The target was MhqR, an HTH-type transcriptional regulator from Methylobacterium dankookense: MRTWLRLLACSTLIENEIRSRLREQFNSTLPRFDLLAQLDKAEDGLVLSEASKLLMVSAGNVTAVVEKLLASRFITRQQSPSDRRVQIIRITEAGRATFRGMAEAHNRWIEELCADLSDSEVVTLMEHLNRLRSSVQERIAPR

The starting binder was an antibody Fv with these heavy and light variable domains: VH: EVQLLESGGGLVQPGGSLRLSCAASGFTLSNYNLNWVRQAPGKGLEWVSSIRISGSIIYYADSVKGRFTISRDNSKNTLYLQMNSLRAEDTAVYYCAGFNVQPARGVWGQGTTVTVSS VL: DIQMTQSPSSLSASVGDRVTITCRSSQRDSTFVNWYQQKPGKAPKLLIFVTDKLQSGVPSRFRGSGSETDFTLTISGLQPEDSATYYCQQEHKHTSTFGGGTKVEIK

This is the structural model for those sequences.
């Protein structure tokens, strides 16, 4: 279907450009950006196994991301007080400050990449994307 | 209540400068693409400039390019228009207008009057 | 270069009438127009966006339609409070253009 291939192509072009700019301007990667974004929203931190599910990445890839963020002091890792086998990760103030700088730049990059779309065109696109998301969600199996 | 309130208008001589402000109350500008639109006495609406949410995408009408500078400060919930090298043809009521895509909503201020005259 | 030609420039109609305002673009840069209402001494108010979508709080007697270069605003069942000047607007890649306006008077 031409619509699906067009959507995939646009998503891939945008993702590749974001990845390139994150590396260039922040010496960071999409997985590190995504994990910090999840932790910024999680007041009480995240269980490491839950972080892996949220990022939709392999266990090895999540571990590498976590180790790099630990080394940069952007996150901490602690055992759960209620279960010593459970690891909880939390964003630090340095991590939050870095993430929010990347998030601001990311929003600016998306605006620049989509600059040729008018407000009316964005409204219409959002309507179609929301309808598509709902149609897909109704047809995929819950876990 | 949702309001946009322009200020900074007044009487100025040709070649002078003014800075217009537009303050939002009852909502935040951070999700709005913002515009200045002007209306000369007895005339229709004329788009002047636009600035998108991040402040990095800016456009100007040819009639004001190089003389006017649009900017926004989301932390102060305010839009600005710096007007330099003013001419008689810049005499108008200047409106601040915003559009949010989601939810789709348009808002307009009540305008501030700029008069350029000797 | 880009012009929005609005017609008529004025019209007079009775309460209950159907009136139609037309807007024509000089080129096909956008498939959408917005419509605004402005009463004397007041700020413009958004009525219609994306050619045919009503802003919240706008009465359903207002309807937008059209495509490509020709767009219309229709008021069905004209009311006394609809006495105003109406503007179309087309968004372009790096600019925005308003039509010249249509003054609607109630008789």
């Amino acid at each position: 279907m031409r619509t699906w291939l067009r959507l995939l192509a646009c998503s891939t072009l945008i993702e590749n450009e974001i990845r390139s700019r994150l590396r260039e301007q922040f010496n960071s990667t999409l997985p590190r950006f995504d994990l910090l974004a999840q932790l910024d929203k999680a007041e009480d931190g995240l269980v490491l196994s839950e972080a892996s599910k949220l990022l939709m990445v392999s266990a090895g890839n999540v571990t590498a991301v976590v180790e790099k963020l630990l080394a940069s002091r952007f996150i901490t890792r602690q055992q759960s007080p209620s279960d010593r086998r459970v690891q909880i990760i939390r964003i630090t103030e340095a991590g939050r400050a870095t993430f929010r700088g990347m998030a601001e730049a990311h929003n600016r990059w998306i605006e620049e990449l989509c600059a040729d779309l008018s407000d009316s065109e964005v409204v219409t696109l959002m309507e179609h994307l929301n309808r598509l998301r709902s149609s897909v969600q109704e047809r995929i199996a819950p876990r | 209540e949702v309001q946009l309130l322009e200020s900074g208008g007044g009487l100025v001589q040709p070649g002078g400068s003014l800075r217009l402000s537009c303050a939002a109350s009852g909502f935040t500008l951070s999700n709005y693409n913002l515009n200045w639109v002007r209306q000369a006495p007895g005339k229709g609406l004329e788009w002047v400039s636009s600035i998108r949410i991040s402040g990095s995408i800016i456009y100007y009408a040819d009639s004001v390019k190089g003389r006017f500078t649009i900017s926004r400060d989301n932390s102060k919930n305010t839009l600005y228009l710096q007007m330099n090298s003013l001419r008689a043809e810049d005499t108008a009521v200047y409106y601040c207008a915003g559009f949010n895509v989601q939810p789709a909503r348009g808002v307009w201020g009540q305008g501030t009057t700029v008069t350029v005259s000797s | 270069d880009i012009q929005m030609t609005q017609s008529p420039s004025s019209l007079s109609a009775s309460v209950g009438d159907r009136v139609t305002i037309t807007c024509r673009s000089s080129q096909r840069d956008s498939t959408f127009v917005n419509w605004y209402q402005q009463k004397p001494g007041k700020a413009p108010k958004l009525l219609i966006f994306v050619t045919d979508k009503l802003q919240s709080g706008v009465p359903s007697r207002f309807r937008g339609s059209g495509s490509e270069t020709d767009f219309t605003l229709t008021i069905s069942g004209l009311q006394p409070e609809d006495s105003a000047t109406y503007y179309c607007q087309q968004e372009h890649k790096h600019t925005s253009t308003f039509g010249g306006g249509t003054k609607v008077e109630i008789k």

The site ran from Asn107 to Asn130 of the target, covering two helical stretches and the loop between them, Ala115 to Ser118. It was rich in acidic side chains. Heavy CDR2 lay against the first helix, while heavy CDR1, heavy CDR3 and the light chain met the loop and second helix. Numbering is sequential along each chain, and residues not marked heavy or light belong to the target. All structures and outcomes here were computed predictions, untested by experiment.

The first mutant changed heavy asparagine 33 to lysine, in CDR1. The asparagine had rested against Asp119 and hydrogen-bonded to it. Predicted binding went down sharply, and no reliable complex emerged. Although lysine offered a complementary charge, it was probably too long for a space that suited a short amide.

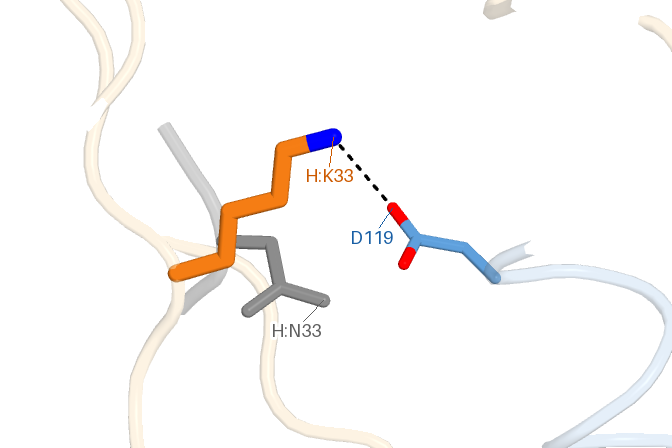
Heavy asparagine 33 to lysine beside Asp119, with the old side chain gray, the new one orange and target residues blue. Throughout, dashed lines are the polar contacts of just the one model drawn; the description keeps to bonds found in a majority of the models.

Light phenylalanine 32, in CDR1, had lain against Ser120, Glu121 and Thr124. Carrying a change to aspartate there, the binder was impaired in predicted binding. The aspartate only grazed Ser120 and Thr124. Removing a broad ring and bringing negative charge near Glu121 could both have contributed.

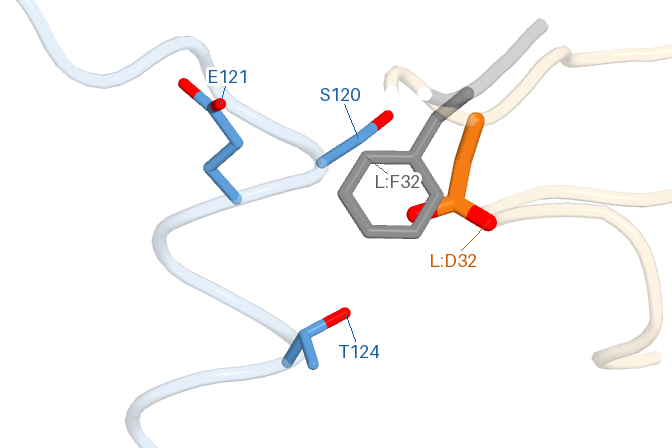
Light phenylalanine 32 to aspartate, with Ser120, Glu121 and Thr124.

Another mutant combined light phenylalanine 32 to histidine with light glutamate 91 to leucine. The ring had covered the start of the second helix; the CDR3 glutamate, though near the like-charged Asp119, had hydrogen-bonded to the side chain and backbone of Ser120. The predicted consequence for complex formation was a loss. Histidine packed only on Ser120, and leucine merely brushed Ser118, Asp119 and Ser120. Reduced packing or lost hydrogen bonds might have been responsible.

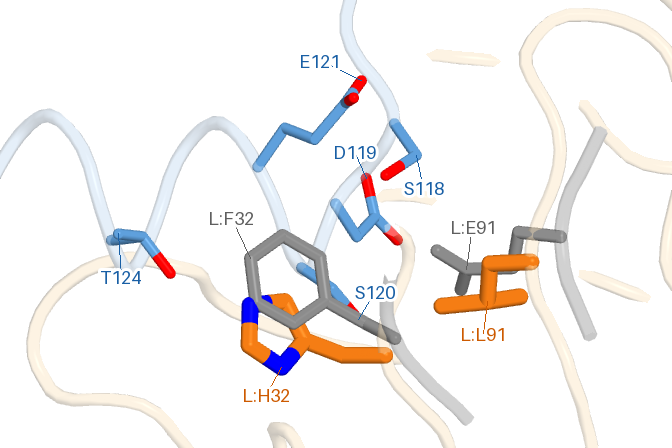
Light phenylalanine 32 to histidine and light glutamate 91 to leucine, with Ser118 through Glu121 and Thr124.

Heavy glycine 55 to alanine was paired with light phenylalanine 32 to leucine. The CDR2 glycine had scarcely reached Glu111, whereas the phenylalanine had bordered Ser120, Glu121 and Thr124. Computed affinity declined steeply from the running best, with no dependable placement of the binder. Alanine may have strained a turn that needed glycine, or leucine may have replaced the flat ring poorly.

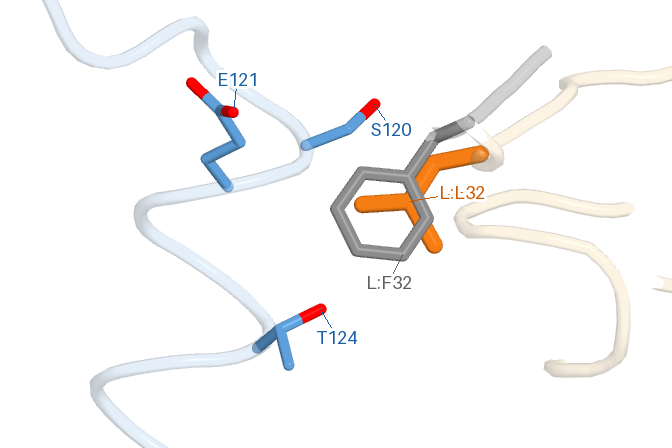
Light phenylalanine 32 to leucine, with Ser120, Glu121 and Thr124.

Heavy arginine 52 to lysine altered a CDR2 residue that had touched Ala115 and hydrogen-bonded to the backbones of Ala115 and Leu117. The prediction indicated little effect on affinity, and the starting design remained the running best. Lysine gave up those bonds and packed on Glu111, while heavy Ala104 gained contact with Val123. The arginine's bonds thus appeared replaceable.

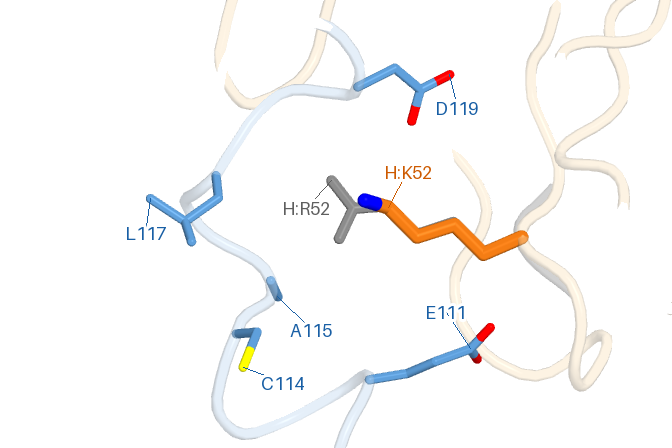
Heavy arginine 52 to lysine, with Glu111, Cys114, Ala115, Leu117 and Asp119.

Heavy isoleucine 57 to tyrosine came with light glutamate 91 to leucine. The CDR2 isoleucine had nestled against Glu111, Glu112 and Ala115, and the glutamate had bonded to Ser120. Modelled binding went far down, leaving no trustworthy pose. A bulky ring may have crowded the first helix, but its effect could not be separated from the loss of the glutamate.

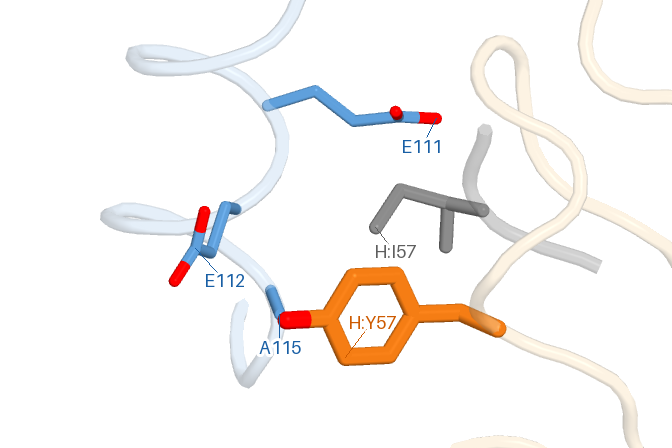
Heavy isoleucine 57 to tyrosine, with Glu111, Glu112 and Ala115.

Light valine 50 to leucine accompanied light lysine 93 to histidine. The CDR2 valine had packed on Ser120 and Val123, and the CDR3 lysine had formed a salt bridge with Asp116. Carrying both, the binder was predicted to be severely impaired. Leucine kept the valine's partners, and histidine touched Asp116 and Leu117 without a salt bridge. Light Lys53 also lost its bridge to Glu127, and light Phe32 its contact with Glu121. Weaker charge pairing was a plausible cause.

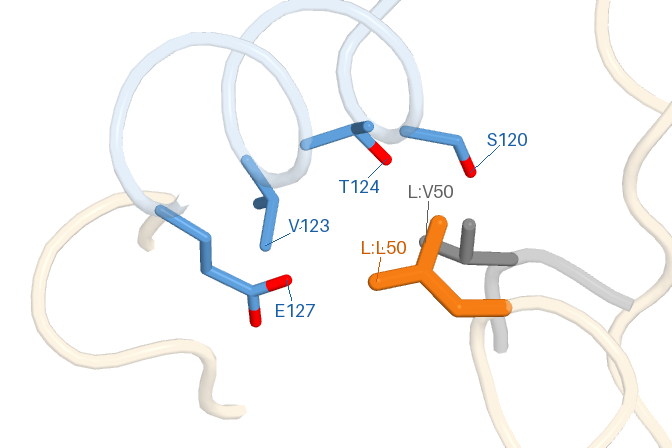
Light valine 50 to leucine, with Ser120, Val123, Thr124 and Glu127.

Heavy serine 54 to threonine added a methyl group in CDR2. The serine had touched Arg108 and hydrogen-bonded to Glu111 through both backbone and side chain. The predicted consequence was a gain in binding, and this mutant became the running best. Threonine preserved the bonds and extended its packing to Asn107 and Glu111, while heavy Ser56 gained a hydrogen bond to Glu111. The methyl apparently filled spare room without sacrificing the hydroxyl.

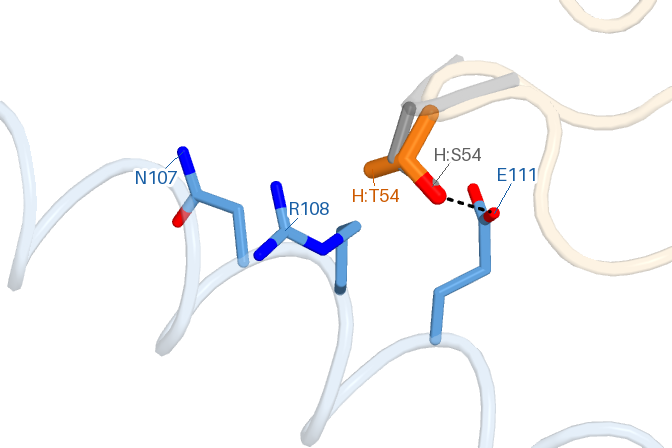
Heavy serine 54 to threonine, with Asn107, Arg108 and Glu111.

On that background, heavy arginine 52 to leucine was combined with light phenylalanine 32 to tyrosine. The arginine had packed on Glu111 and Ala115 and bonded to the loop backbone; the phenylalanine still met Ser120, Glu121 and Thr124. Computed affinity improved over the running best, and both changes were carried forward.

Leucine packed on Glu111, and tyrosine on Ser120 and Glu121. Light His94 gained a hydrogen bond to the Ala115 backbone, heavy Ala104 met Val123, and heavy Ser56 packed on Arg108. Heavy Asn33 lost its packing on Asp119, and heavy Ile57 its contact with Ala115. Removing the arginine may have opened the loop to light His94, though neither change could be credited alone.

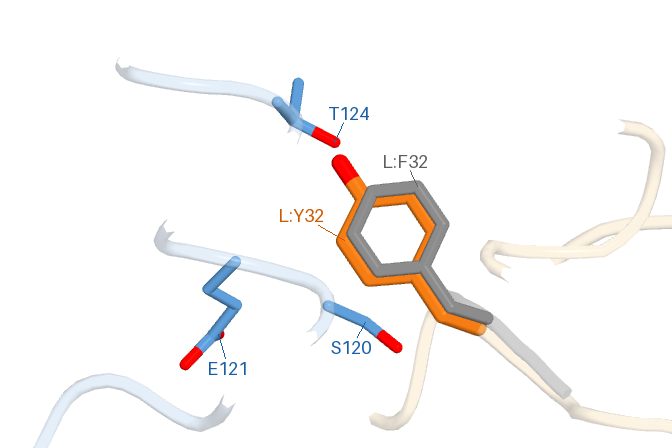
Light phenylalanine 32 to tyrosine, with Ser120, Glu121 and Thr124.

Heavy leucine 52 to arginine and heavy threonine 54 to serine restored the original heavy chain. Both outgoing residues had packed on Glu111, the threonine also bonding to it and touching Asn107 and Arg108. The prediction pointed to an affinity loss. Arginine reclaimed the Ala115 and Leu117 backbones as light His94 lost them, serine no longer reached Asn107, and heavy Ala104 left Val123. The heavy-chain pair therefore seemed to matter even with light Tyr32 present.

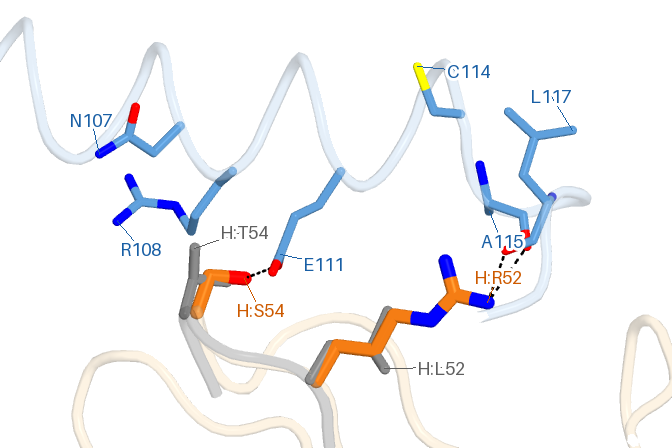
Heavy leucine 52 to arginine and heavy threonine 54 to serine, with Asn107, Arg108, Glu111, Cys114, Ala115 and Leu117.

Heavy serine 56 to arginine was tried with heavy tyrosine 59 to aspartate, both in CDR2. The serine had rested on Arg108, and the tyrosine had only skimmed Ala115. Predicted binding dropped a long way. The new arginine lay against the like-charged Arg108, and the aspartate made no lasting target contact. Repulsion was a likely contributor, although losing the tyrosine could also have unsettled the binder.

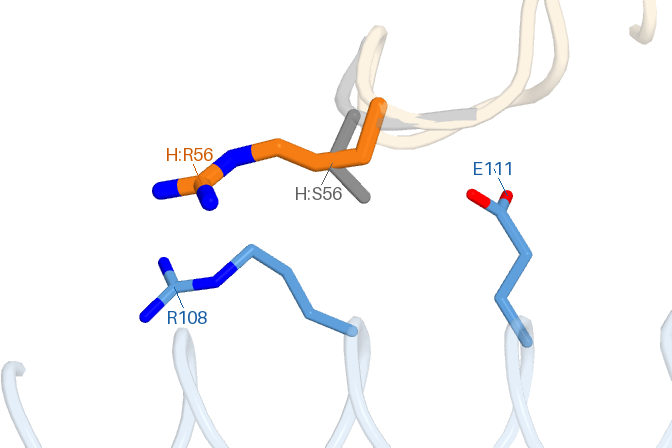
Heavy serine 56 to arginine, with Arg108 and Glu111.

Heavy threonine 54 to proline and heavy serine 56 to tyrosine replaced neighbors of Arg108, the threonine also being hydrogen-bonded to Glu111. With these changes, modelled binding was greatly impaired, and the binder's position was uncertain. Proline has neither a hydroxyl nor a backbone NH, so it could not have reproduced the threonine's bonds, whatever the tyrosine contributed.

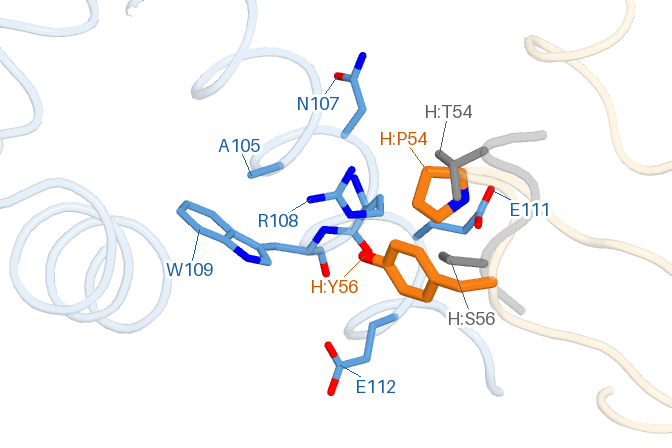
Heavy threonine 54 to proline and heavy serine 56 to tyrosine, laid onto the running best's pose, with Ala105, Asn107, Arg108, Trp109, Glu111 and Glu112.

Light glutamate 91 to leucine was then made alone. In the running best, the glutamate hydrogen-bonded to Ser118 and Ser120, including the latter's backbone, while sitting near Asp119. The computed consequence for complex formation was a loss. Leucine retained only packing on Ser118. The hydrogen bonds seemed to be worth more than relief from the nearby negative charge.

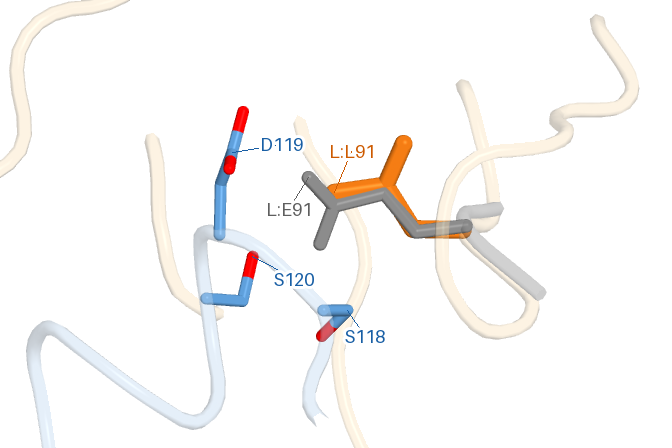
Light glutamate 91 to leucine, with Ser118, Asp119 and Ser120.

Heavy leucine 52 to glutamate placed a carboxylate where the leucine had leaned on Glu111. Predicted affinity declined markedly from the running best, and no convincing complex formed. Since this position had accommodated arginine, lysine and leucine, repulsion from Glu111 was the simplest explanation.

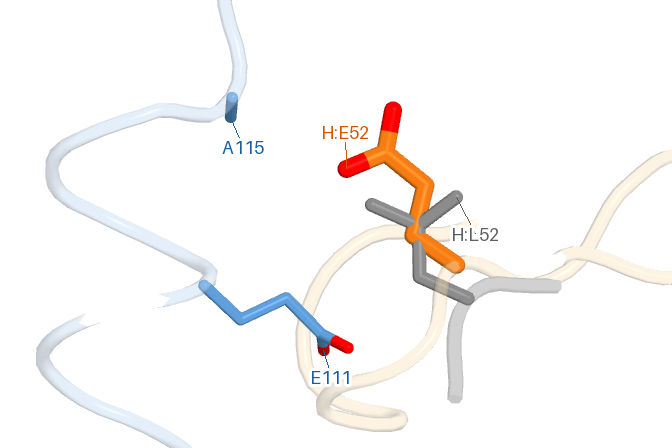
Heavy leucine 52 to glutamate, laid onto the running best's pose, with Glu111 and Ala115.

Light lysine 93 to leucine was joined with light histidine 94 to threonine. The lysine had paired with Asp116; the histidine had packed on Ser118 and bonded to the backbones of Ala115 and Leu117. The prediction signalled a large affinity loss, without a credible pose. Leucine could not form a salt bridge and threonine may have been too short to reach the backbone, so either change could have loosened the hold on the loop.

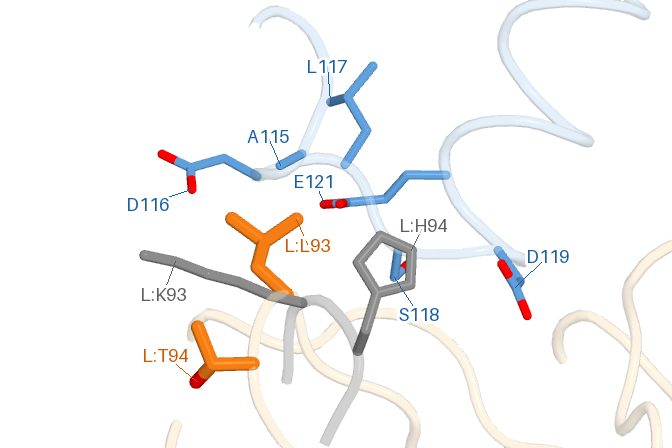
Light lysine 93 to leucine and light histidine 94 to threonine, laid onto the running best's pose, with Ala115 through Asp119 and Glu121.

Heavy serine 56 to phenylalanine put a ring where the serine had touched Arg108. Predicted binding stayed about level, and the change was not kept. Phenylalanine likewise packed on Arg108. The position evidently had room for an aromatic group, which made proline the likelier cause of the earlier proline and tyrosine result.

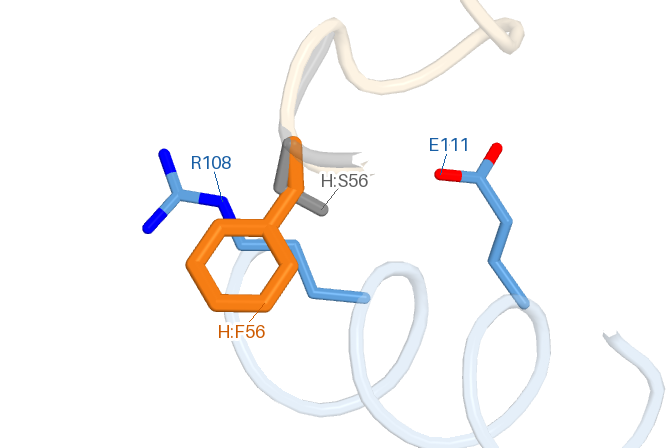
Heavy serine 56 to phenylalanine, with Arg108 and Glu111.

Heavy leucine 52 to threonine was combined with light asparagine 34 to isoleucine. The leucine had packed on Glu111, and the CDR1 asparagine had made only glancing contact with Ser120. Carrying these, the binder was essentially unchanged in expected binding, and the running best stood. Threonine hydrogen-bonded to Glu111, while isoleucine stayed marginal. Added packing on Ala115, Asp119 and Thr124 may have offset heavy Ile57 leaving Glu112 and light His94 leaving Leu117 and Ser118.

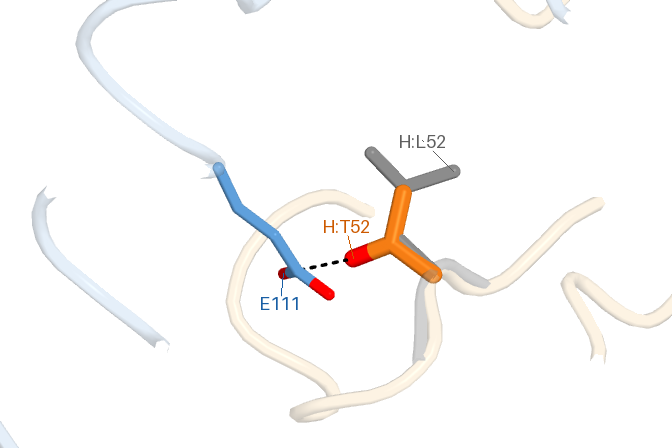
Heavy leucine 52 to threonine, with Glu111.

The best design overall carried heavy serine 54 to threonine, heavy arginine 52 to leucine and light phenylalanine 32 to tyrosine. It was predicted to bind far better than the start, with a confidently modelled interface.

Its sequences were: VH: EVQLLESGGGLVQPGGSLRLSCAASGFTLSNYNLNWVRQAPGKGLEWVSSILITGSIIYYADSVKGRFTISRDNSKNTLYLQMNSLRAEDTAVYYCAGFNVQPARGVWGQGTTVTVSS VL: DIQMTQSPSSLSASVGDRVTITCRSSQRDSTYVNWYQQKPGKAPKLLIFVTDKLQSGVPSRFRGSGSETDFTLTISGLQPEDSATYYCQQEHKHTSTFGGGTKVEIK

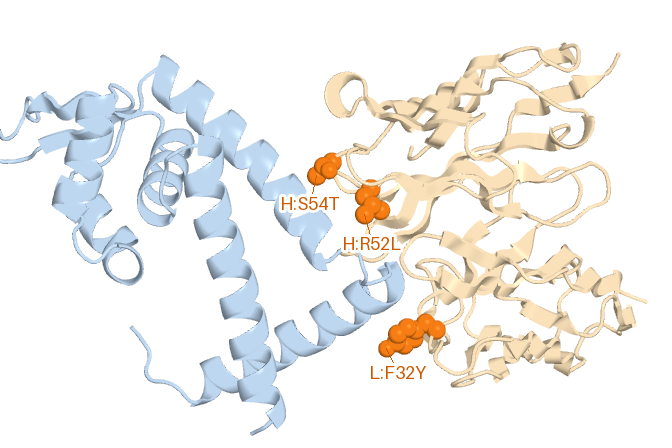
The whole final complex, with the target pale blue, the binder pale orange and side chains differing from the start as orange spheres.

On the first helix, the predictions favored a binder organized around Glu111. Heavy Thr54 supplied a hydroxyl and close packing, the backbones of heavy Ile53 and Thr54 added hydrogen bonds, and heavy Leu52 and Ile57 lay alongside. Heavy position 52 tolerated varied side chains but not glutamate, and heavy position 56 accepted serine or phenylalanine.

At the loop and just beyond it, they favored precise polar partners: light Lys93 for Asp116, light His94 for the exposed backbone, light Glu91 for Ser118 and Ser120, and a short heavy Asn33 for Asp119. Along the second helix, the preferred design set tyrosine at light position 32, covered Val123 with heavy Phe99, Val101 and Ala104 and light Val50, and paired light Lys53 with Glu127.

The predictions argued against acidic residues facing Glu111 or Glu121, lysine at heavy position 33 and leucine at light position 91. Less certainly, because these came from paired changes, they also disfavored proline at heavy position 54, positive charge beside Arg108 and loss of the light-chain salt bridges.